# An antibody Fv against a bacterial transporter

The target is a bacterial transporter, or possibly one domain of it.

Target sequence: MEQQSKDPLHGKRLDAILEELVEYYNGFEKLGEQINIKCFTDNPSISSSLKFLRKTPWARTKVESLYLFVLRQKKRDKGN

Starting Fv: VH: QITLKESGPTLVKPTQTLTLTCTFSGFSLSERGVGVSWIRQPPGKALEWLASIWSNDFISYNPSLKSRLTVTKDTSKNQVVLTMTNMDPVDTATYYCARMVHLRFNYWGQGTLVTVSS VL: DIQMTQSPSSLSTSVGDRVTITCRASQDISIFLAWYQQKPGKAPKLLIYDIDPLQSGVASRFSGSGSGTDFTFTISSLQPEDVATYFCQQYHSILLTFGQGTKLEIK

All structures and binding effects described here are computed, and none has been tested by experiment.

## The light-chain loops and CDR-H2

Step 1. What does L:D50Y/L:P53L do to the starting design? (H: and L: mark the binder's heavy and light chains, unprefixed residues are the target's, and each chain is numbered sequentially.) In CDR-L2, L:Asp50 hydrogen-bonds to Ser65 and has a backbone hydrogen bond with Arg72, while L:Pro53 rests against Arg72.

Prediction: The pair greatly underperforms the start in silico. No reliable binding pose emerges. Losing a small polar group, loosening a proline-stiffened loop, or both could be responsible.

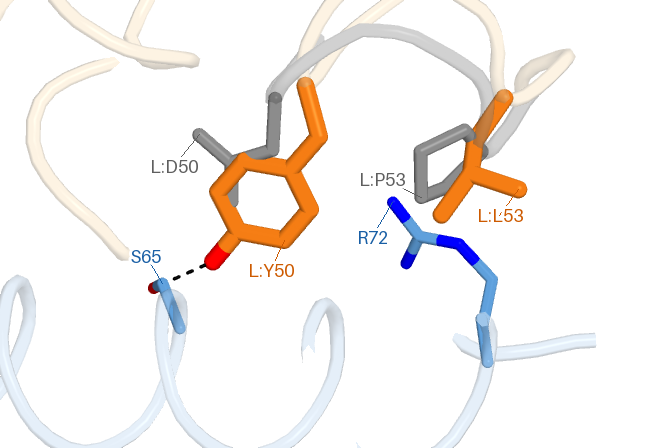
L:D50Y/L:P53L beside Ser65 and Arg72, with old side chains gray, new ones orange and target residues blue. Dashes in these pictures mark polar contacts in a single prediction; the text follows the consensus of the predictions, so the two can differ.

Step 2. H:Trp54 lies against the target's Trp58, and L:Ile31 against Leu66 and Phe69. How does H:W54L/L:I31W fare?

Prediction: It is computed to be highly unfavorable. The Fv cannot be placed with confidence. One hydrophobic side chain shrinks as the other grows, and either might spoil the fit.

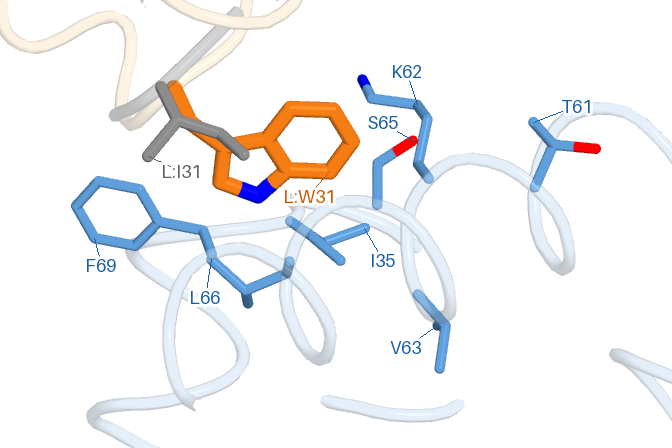
L:I31W laid onto the earlier design's pose, with target residues including Ile35, Leu66 and Phe69.

Step 3. The ring of L:Phe32, in CDR-L1, contacts Ile35 and Lys62. What follows from L:F32M?

Prediction: Methionine underperforms by a wide margin in silico. The pose is uncertain, but the result suggests that a flexible hydrophobic chain cannot stand in for a flat ring.

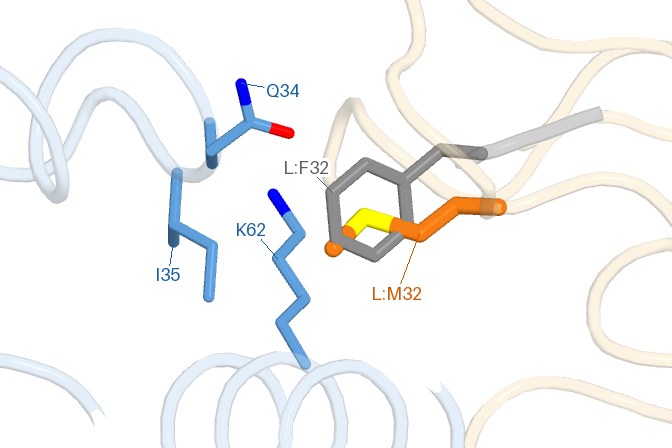
L:F32M with Gln34, Ile35 and Lys62.

Step 4. What if L:F32D replaces that ring on Ile35 and Lys62 with an acid?

Prediction: This swap is also computed to be strongly unfavorable, leaving the start as the running best. There is no dependable pose. Aspartate could in principle pair with lysine, but probably gives up too much nonpolar surface beside Ile35.

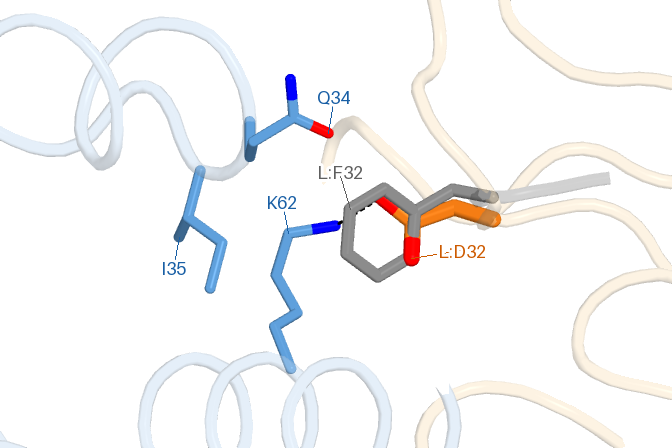
L:F32D with Gln34, Ile35 and Lys62.

## Around target Pro57 and the neighboring helices

Step 5. H:Asn56, in CDR-H2, has no consistent contact with the target. What is the effect of H:N56E?

Prediction: The variant far outperforms the start in silico and becomes the running best. H:Glu56 and nearby H:Phe58 both settle against Pro57, while hydrogen bonds from H:His102 to Thr61 and from L:Asp50 to Ser65 disappear. The longer, charged side chain may help seat the loop on this lysine- and arginine-rich stretch.

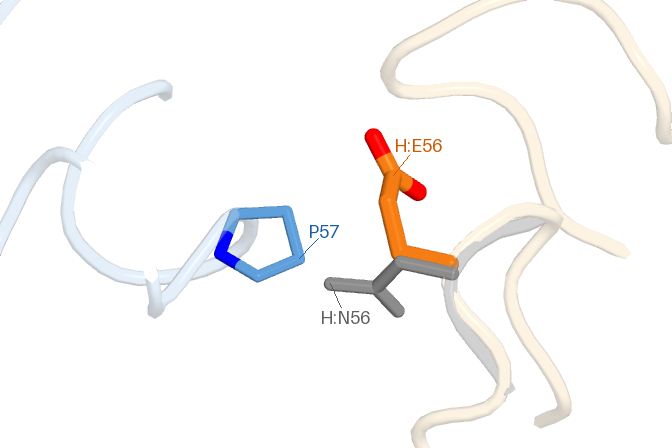
H:N56E beside Pro57, with the old binder laid onto the new pose.

Step 6. With H:Glu56 carried forward, how does L:F32W compare with the phenylalanine lying on Ile35 and Lys62?

Prediction: The two are about level in silico, and phenylalanine stays. Tryptophan keeps both contacts, reaches Ser65 and Leu66, and hydrogen-bonds to the Gln34 backbone. L:Tyr91 also gains a backbone hydrogen bond with Lys62. An aromatic ring seems to be what matters, since the extra contacts bring no clear benefit.

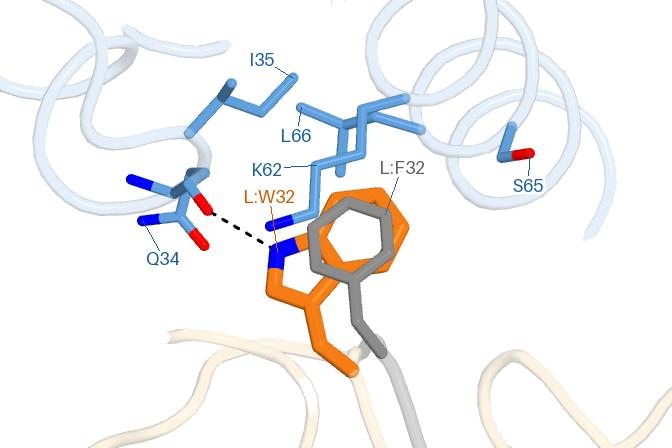
L:F32W among Gln34, Ile35, Lys62, Ser65 and Leu66.

Step 7. H:Glu56 leans on Pro57. What happens when H:E56W puts a large ring there?

Prediction: The swap is computed to be very unfavorable. Tryptophan still meets Pro57, and L:Asp50 regains its bond to Ser65, so the contacts do not explain the drop. Glutamate's charge may matter.

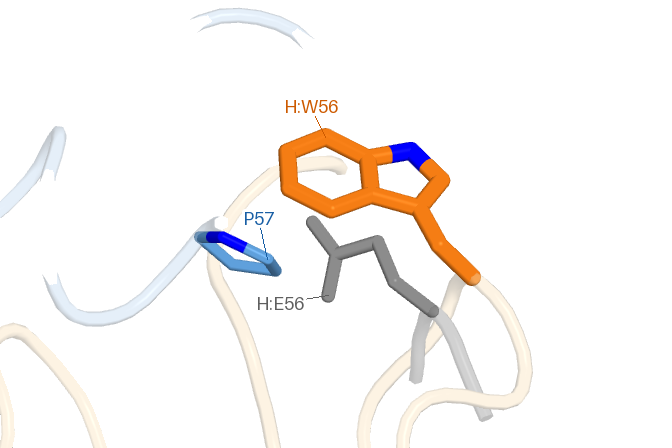
H:E56W next to Pro57.

Step 8. L:Ile31 sits against Leu66 and Phe69. What does L:I31W do on its own?

Prediction: It heavily underperforms the running best in silico. No trustworthy pose is found, perhaps because the indole is too bulky for this patch. This swap could account for step 2, leaving the effect of H:W54L unknown.

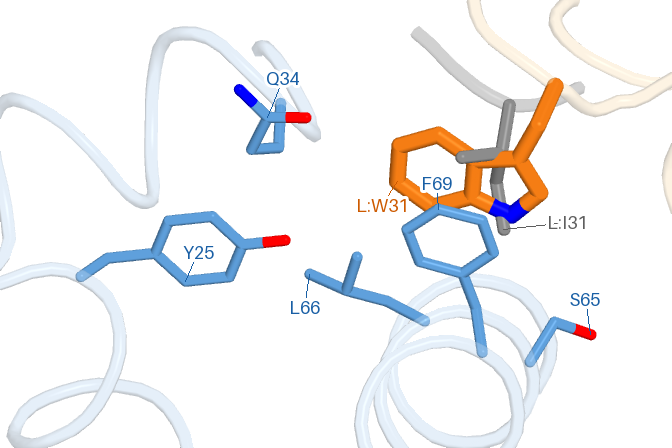
L:I31W with Tyr25, Gln34, Ser65, Leu66 and Phe69.

Step 9. L:Asp52 of CDR-L2 forms salt bridges with Arg72 and Arg76. How does the design respond to L:D52K?

Prediction: Reversing the charge is computed to be sharply unfavorable. The binding geometry is unresolved, and repulsion between the lysine and the arginines is a likely cause.

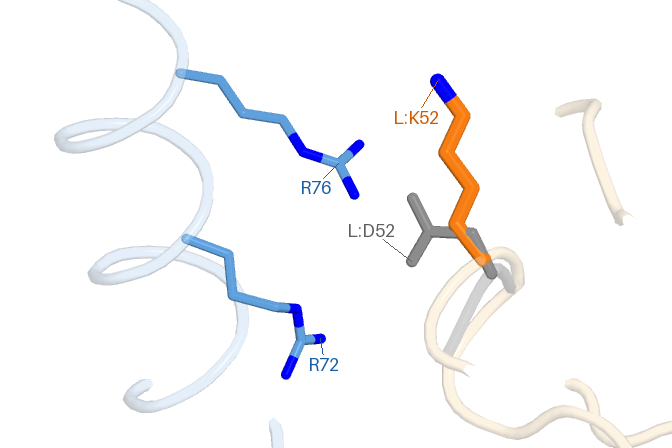
L:D52K with Arg72 and Arg76.

Step 10. H:Glu56 touches Pro57, and L:Phe32 covers Ile35 and Lys62. What comes of shortening both with H:E56A/L:F32S?

Prediction: In silico, the variant underperforms severely. It has no convincing pose. Both positions are sensitive to single swaps, so either could contribute.

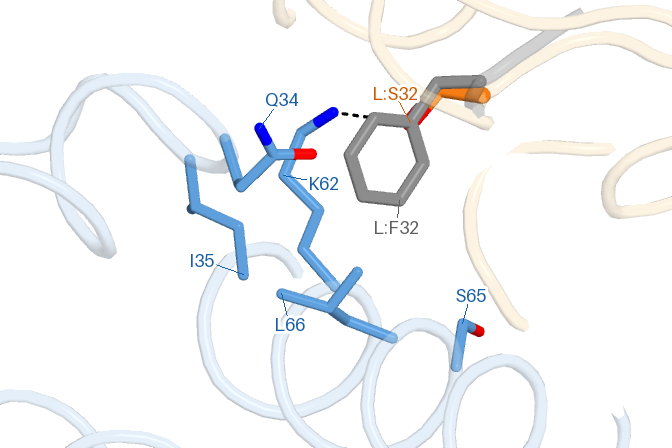
The L:F32S swap with Gln34, Ile35, Lys62, Ser65 and Leu66.

## The CDR-H2 edge

Step 11. H:Phe58 presses on Pro57. How does H:F58L compare?

Prediction: Leucine underperforms phenylalanine in silico. It still contacts Pro57, but a branched side chain probably matches the proline ring less well than an aromatic face does.

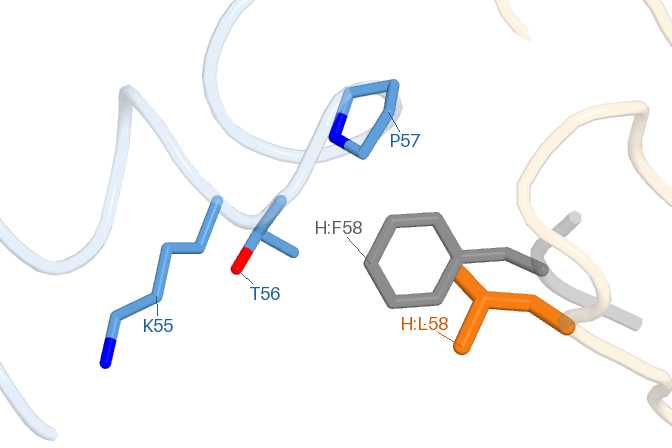
H:F58L beside Lys55, Thr56 and Pro57.

Step 12. H:E56D shortens the acid resting on Pro57 by one methylene. What is the result?

Prediction: The computed effect is strongly unfavorable. Aspartate only grazes Lys55 and Pro57, and H:Phe58 loses its contact with Pro57. Together with the asparagine and tryptophan variants, this suggests that the position needs both reach and negative charge.

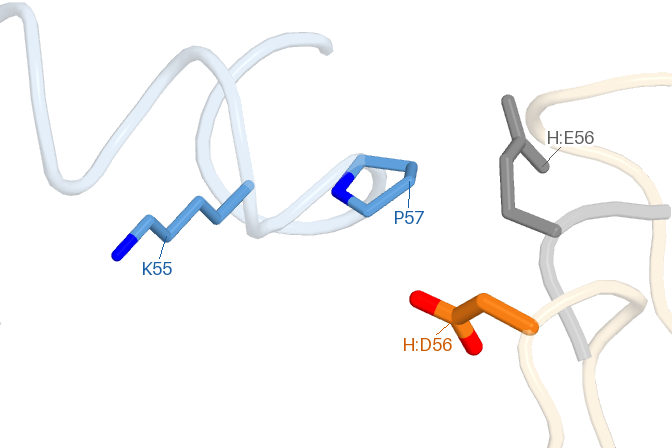
H:E56D with Lys55 and Pro57.

Step 13. What if H:F58W enlarges the ring that H:Phe58 presents to Pro57?

Prediction: Tryptophan outperforms phenylalanine in silico and joins H:Glu56 in the running best. H:Trp58 spans Thr56, Pro57 and the target's own Trp58. Its broader face plausibly buries more of this surface.

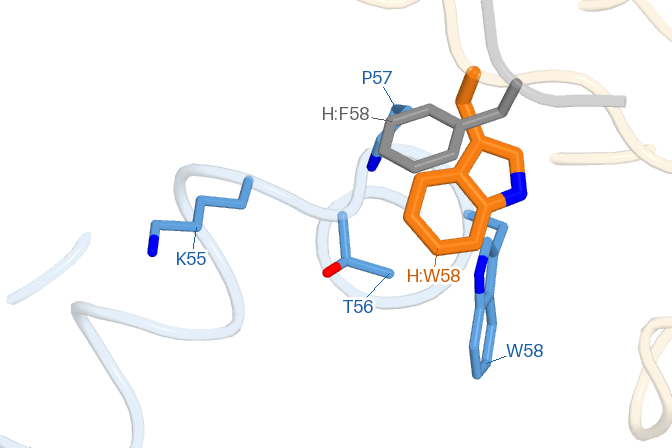
H:F58W with the target's Lys55, Thr56, Pro57 and Trp58.

## The CDR3 loops and their flanks

Step 14. In the running best, H:His102 of CDR-H3 lies on Thr61 and hydrogen-bonds to its backbone and to Ser65. L:Ser30 of CDR-L1 touches and hydrogen-bonds to Gln34. What does H:H102V/L:S30N do?

Prediction: Together the swaps are computed to be highly unfavorable. Valine stays against Thr61 without histidine's hydrogen bonds, and asparagine keeps only a hydrogen bond to Gln34. Elsewhere, H:Trp58 leaves Thr56, and H:Glu56 loses a salt bridge to Arg60 that is present in the running best. The lost polar contacts may explain the drop, though neither swap is isolated.

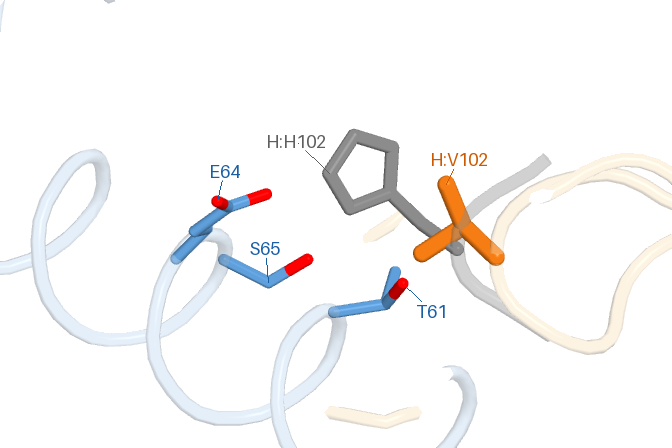
The H:H102V swap with Thr61, Glu64 and Ser65.

Step 15. In CDR-L3, L:Ser93 brushes Lys62 and L:Ile94 contacts the target's Trp58. How does L:S93R/L:I94V fare?

Prediction: This pair underperforms in silico. Arginine only skims Asn36 and Lys62, valine remains on Trp58, and the bridge from H:Glu56 to Arg60 is lost. Added positive charge near Lys62 or the smaller hydrophobic side chain could be the cause.

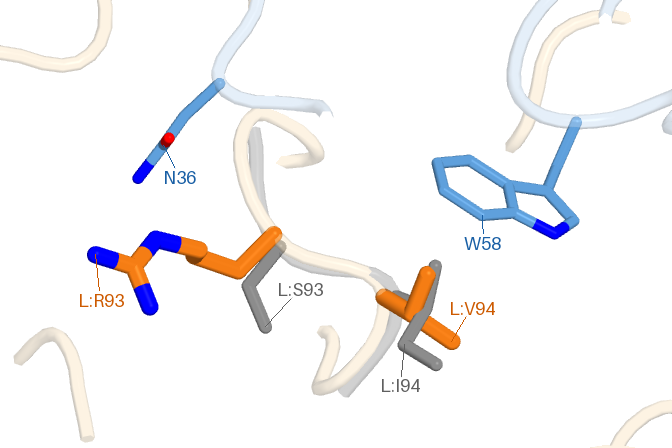
L:S93R/L:I94V with the target's Asn36 and Trp58.

Step 16. L:Ser30 sits against Gln34 and hydrogen-bonds to it. What changes when L:S30T adds a methyl group?

Prediction: Threonine is computed to be unfavorable. It remains against Gln34, with its hydrogen bond now going to the backbone. Branching may force a less suitable hydroxyl orientation.

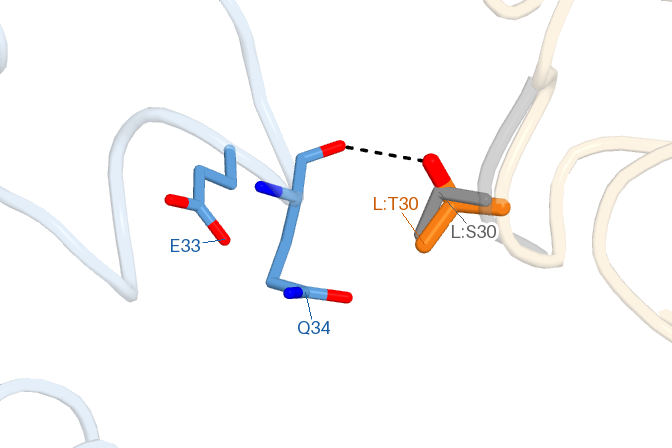
L:S30T beside Glu33 and Gln34.

Step 17. L:F32Q puts an amide where the phenyl ring meets Ile35 and Lys62. Where does that leave the design?

Prediction: It greatly underperforms the running best in silico. Glutamine bonds to the Gln34 backbone and L:Tyr91 gains a backbone hydrogen bond with Lys62, but the ring's packing is gone, as is the bridge from H:Glu56 to Arg60. Tryptophan gains the same bonds in step 6 while keeping the packing, which points to the aromatic surface as the important feature.

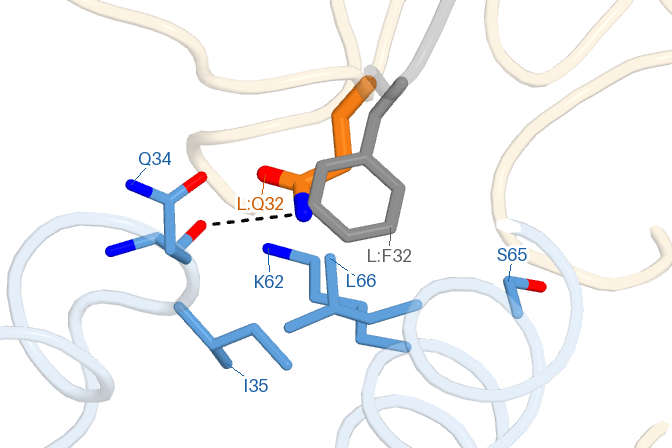
L:F32Q among Gln34, Ile35, Lys62, Ser65 and Leu66.

Step 18. H:Trp58 covers the target's Thr56, Pro57 and Trp58, while H:Arg104 of CDR-H3 hydrogen-bonds to Ser65. What is the effect of H:W58Y/H:R104Y?

Prediction: The pair is computed to be favorable and enters the running best. H:Tyr58 gives up Thr56 but stays on Pro57 and Trp58, adding a hydrogen bond to the latter. H:Tyr104 makes no lasting target contact. The gain might come from the new bond, from removing a positive charge near a basic surface, or from both.

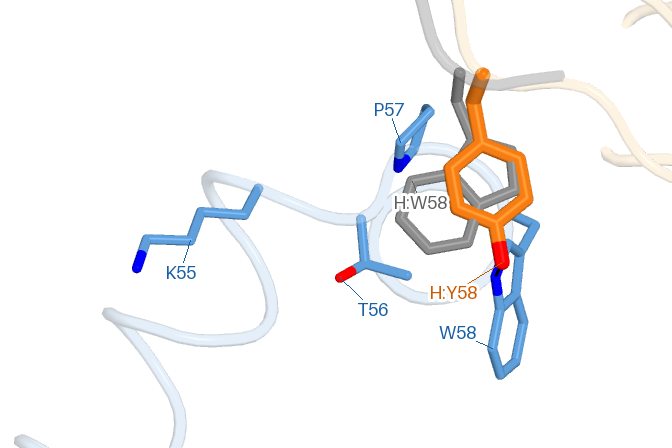
The H:W58Y swap with the target's Lys55, Thr56, Pro57 and Trp58.

## The whole interface

The design from step 18 is the best overall and far outperforms the start in silico. The two differ by H:N56E/H:F58Y/H:R104Y.

Final Fv: VH: QITLKESGPTLVKPTQTLTLTCTFSGFSLSERGVGVSWIRQPPGKALEWLASIWSEDYISYNPSLKSRLTVTKDTSKNQVVLTMTNMDPVDTATYYCARMVHLYFNYWGQGTLVTVSS VL: DIQMTQSPSSLSTSVGDRVTITCRASQDISIFLAWYQQKPGKAPKLLIYDIDPLQSGVASRFSGSGSGTDFTFTISSLQPEDVATYFCQQYHSILLTFGQGTKLEIK

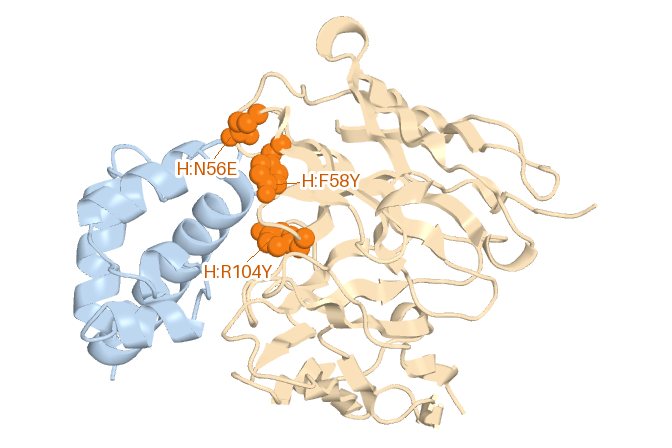
The final complex, with the target pale blue, the binder pale orange and side chains that differ from the start as orange spheres.

On the heavy chain, the predictions favor glutamate at H:56, long enough to lie on Pro57 and pair with Arg60. They also favor an aromatic ring at H:58 over the target's Pro57 and Trp58, either tryptophan or, alongside H:Tyr104, tyrosine. H:Trp54 and L:Ile94 contact the same patch, and H:His102 bonds to Thr61 and Ser65, although none of these is varied alone.

On the light chain, they favor serine at L:30 beside Gln34, isoleucine at L:31 against Leu66 and Phe69, phenylalanine or tryptophan at L:32 over Ile35 and Lys62, and aspartate at L:52 facing Arg72. L:Asp50 and L:Pro53 are supported only as a pair.

The changes expected to weaken binding most are removing the ring at L:32, putting tryptophan at L:31, placing a positive charge at L:52, and trading H:Glu56 for a shorter or aromatic side chain. Across this surface, the predictions reward matched shape, reach and charge more consistently than added hydrogen bonds.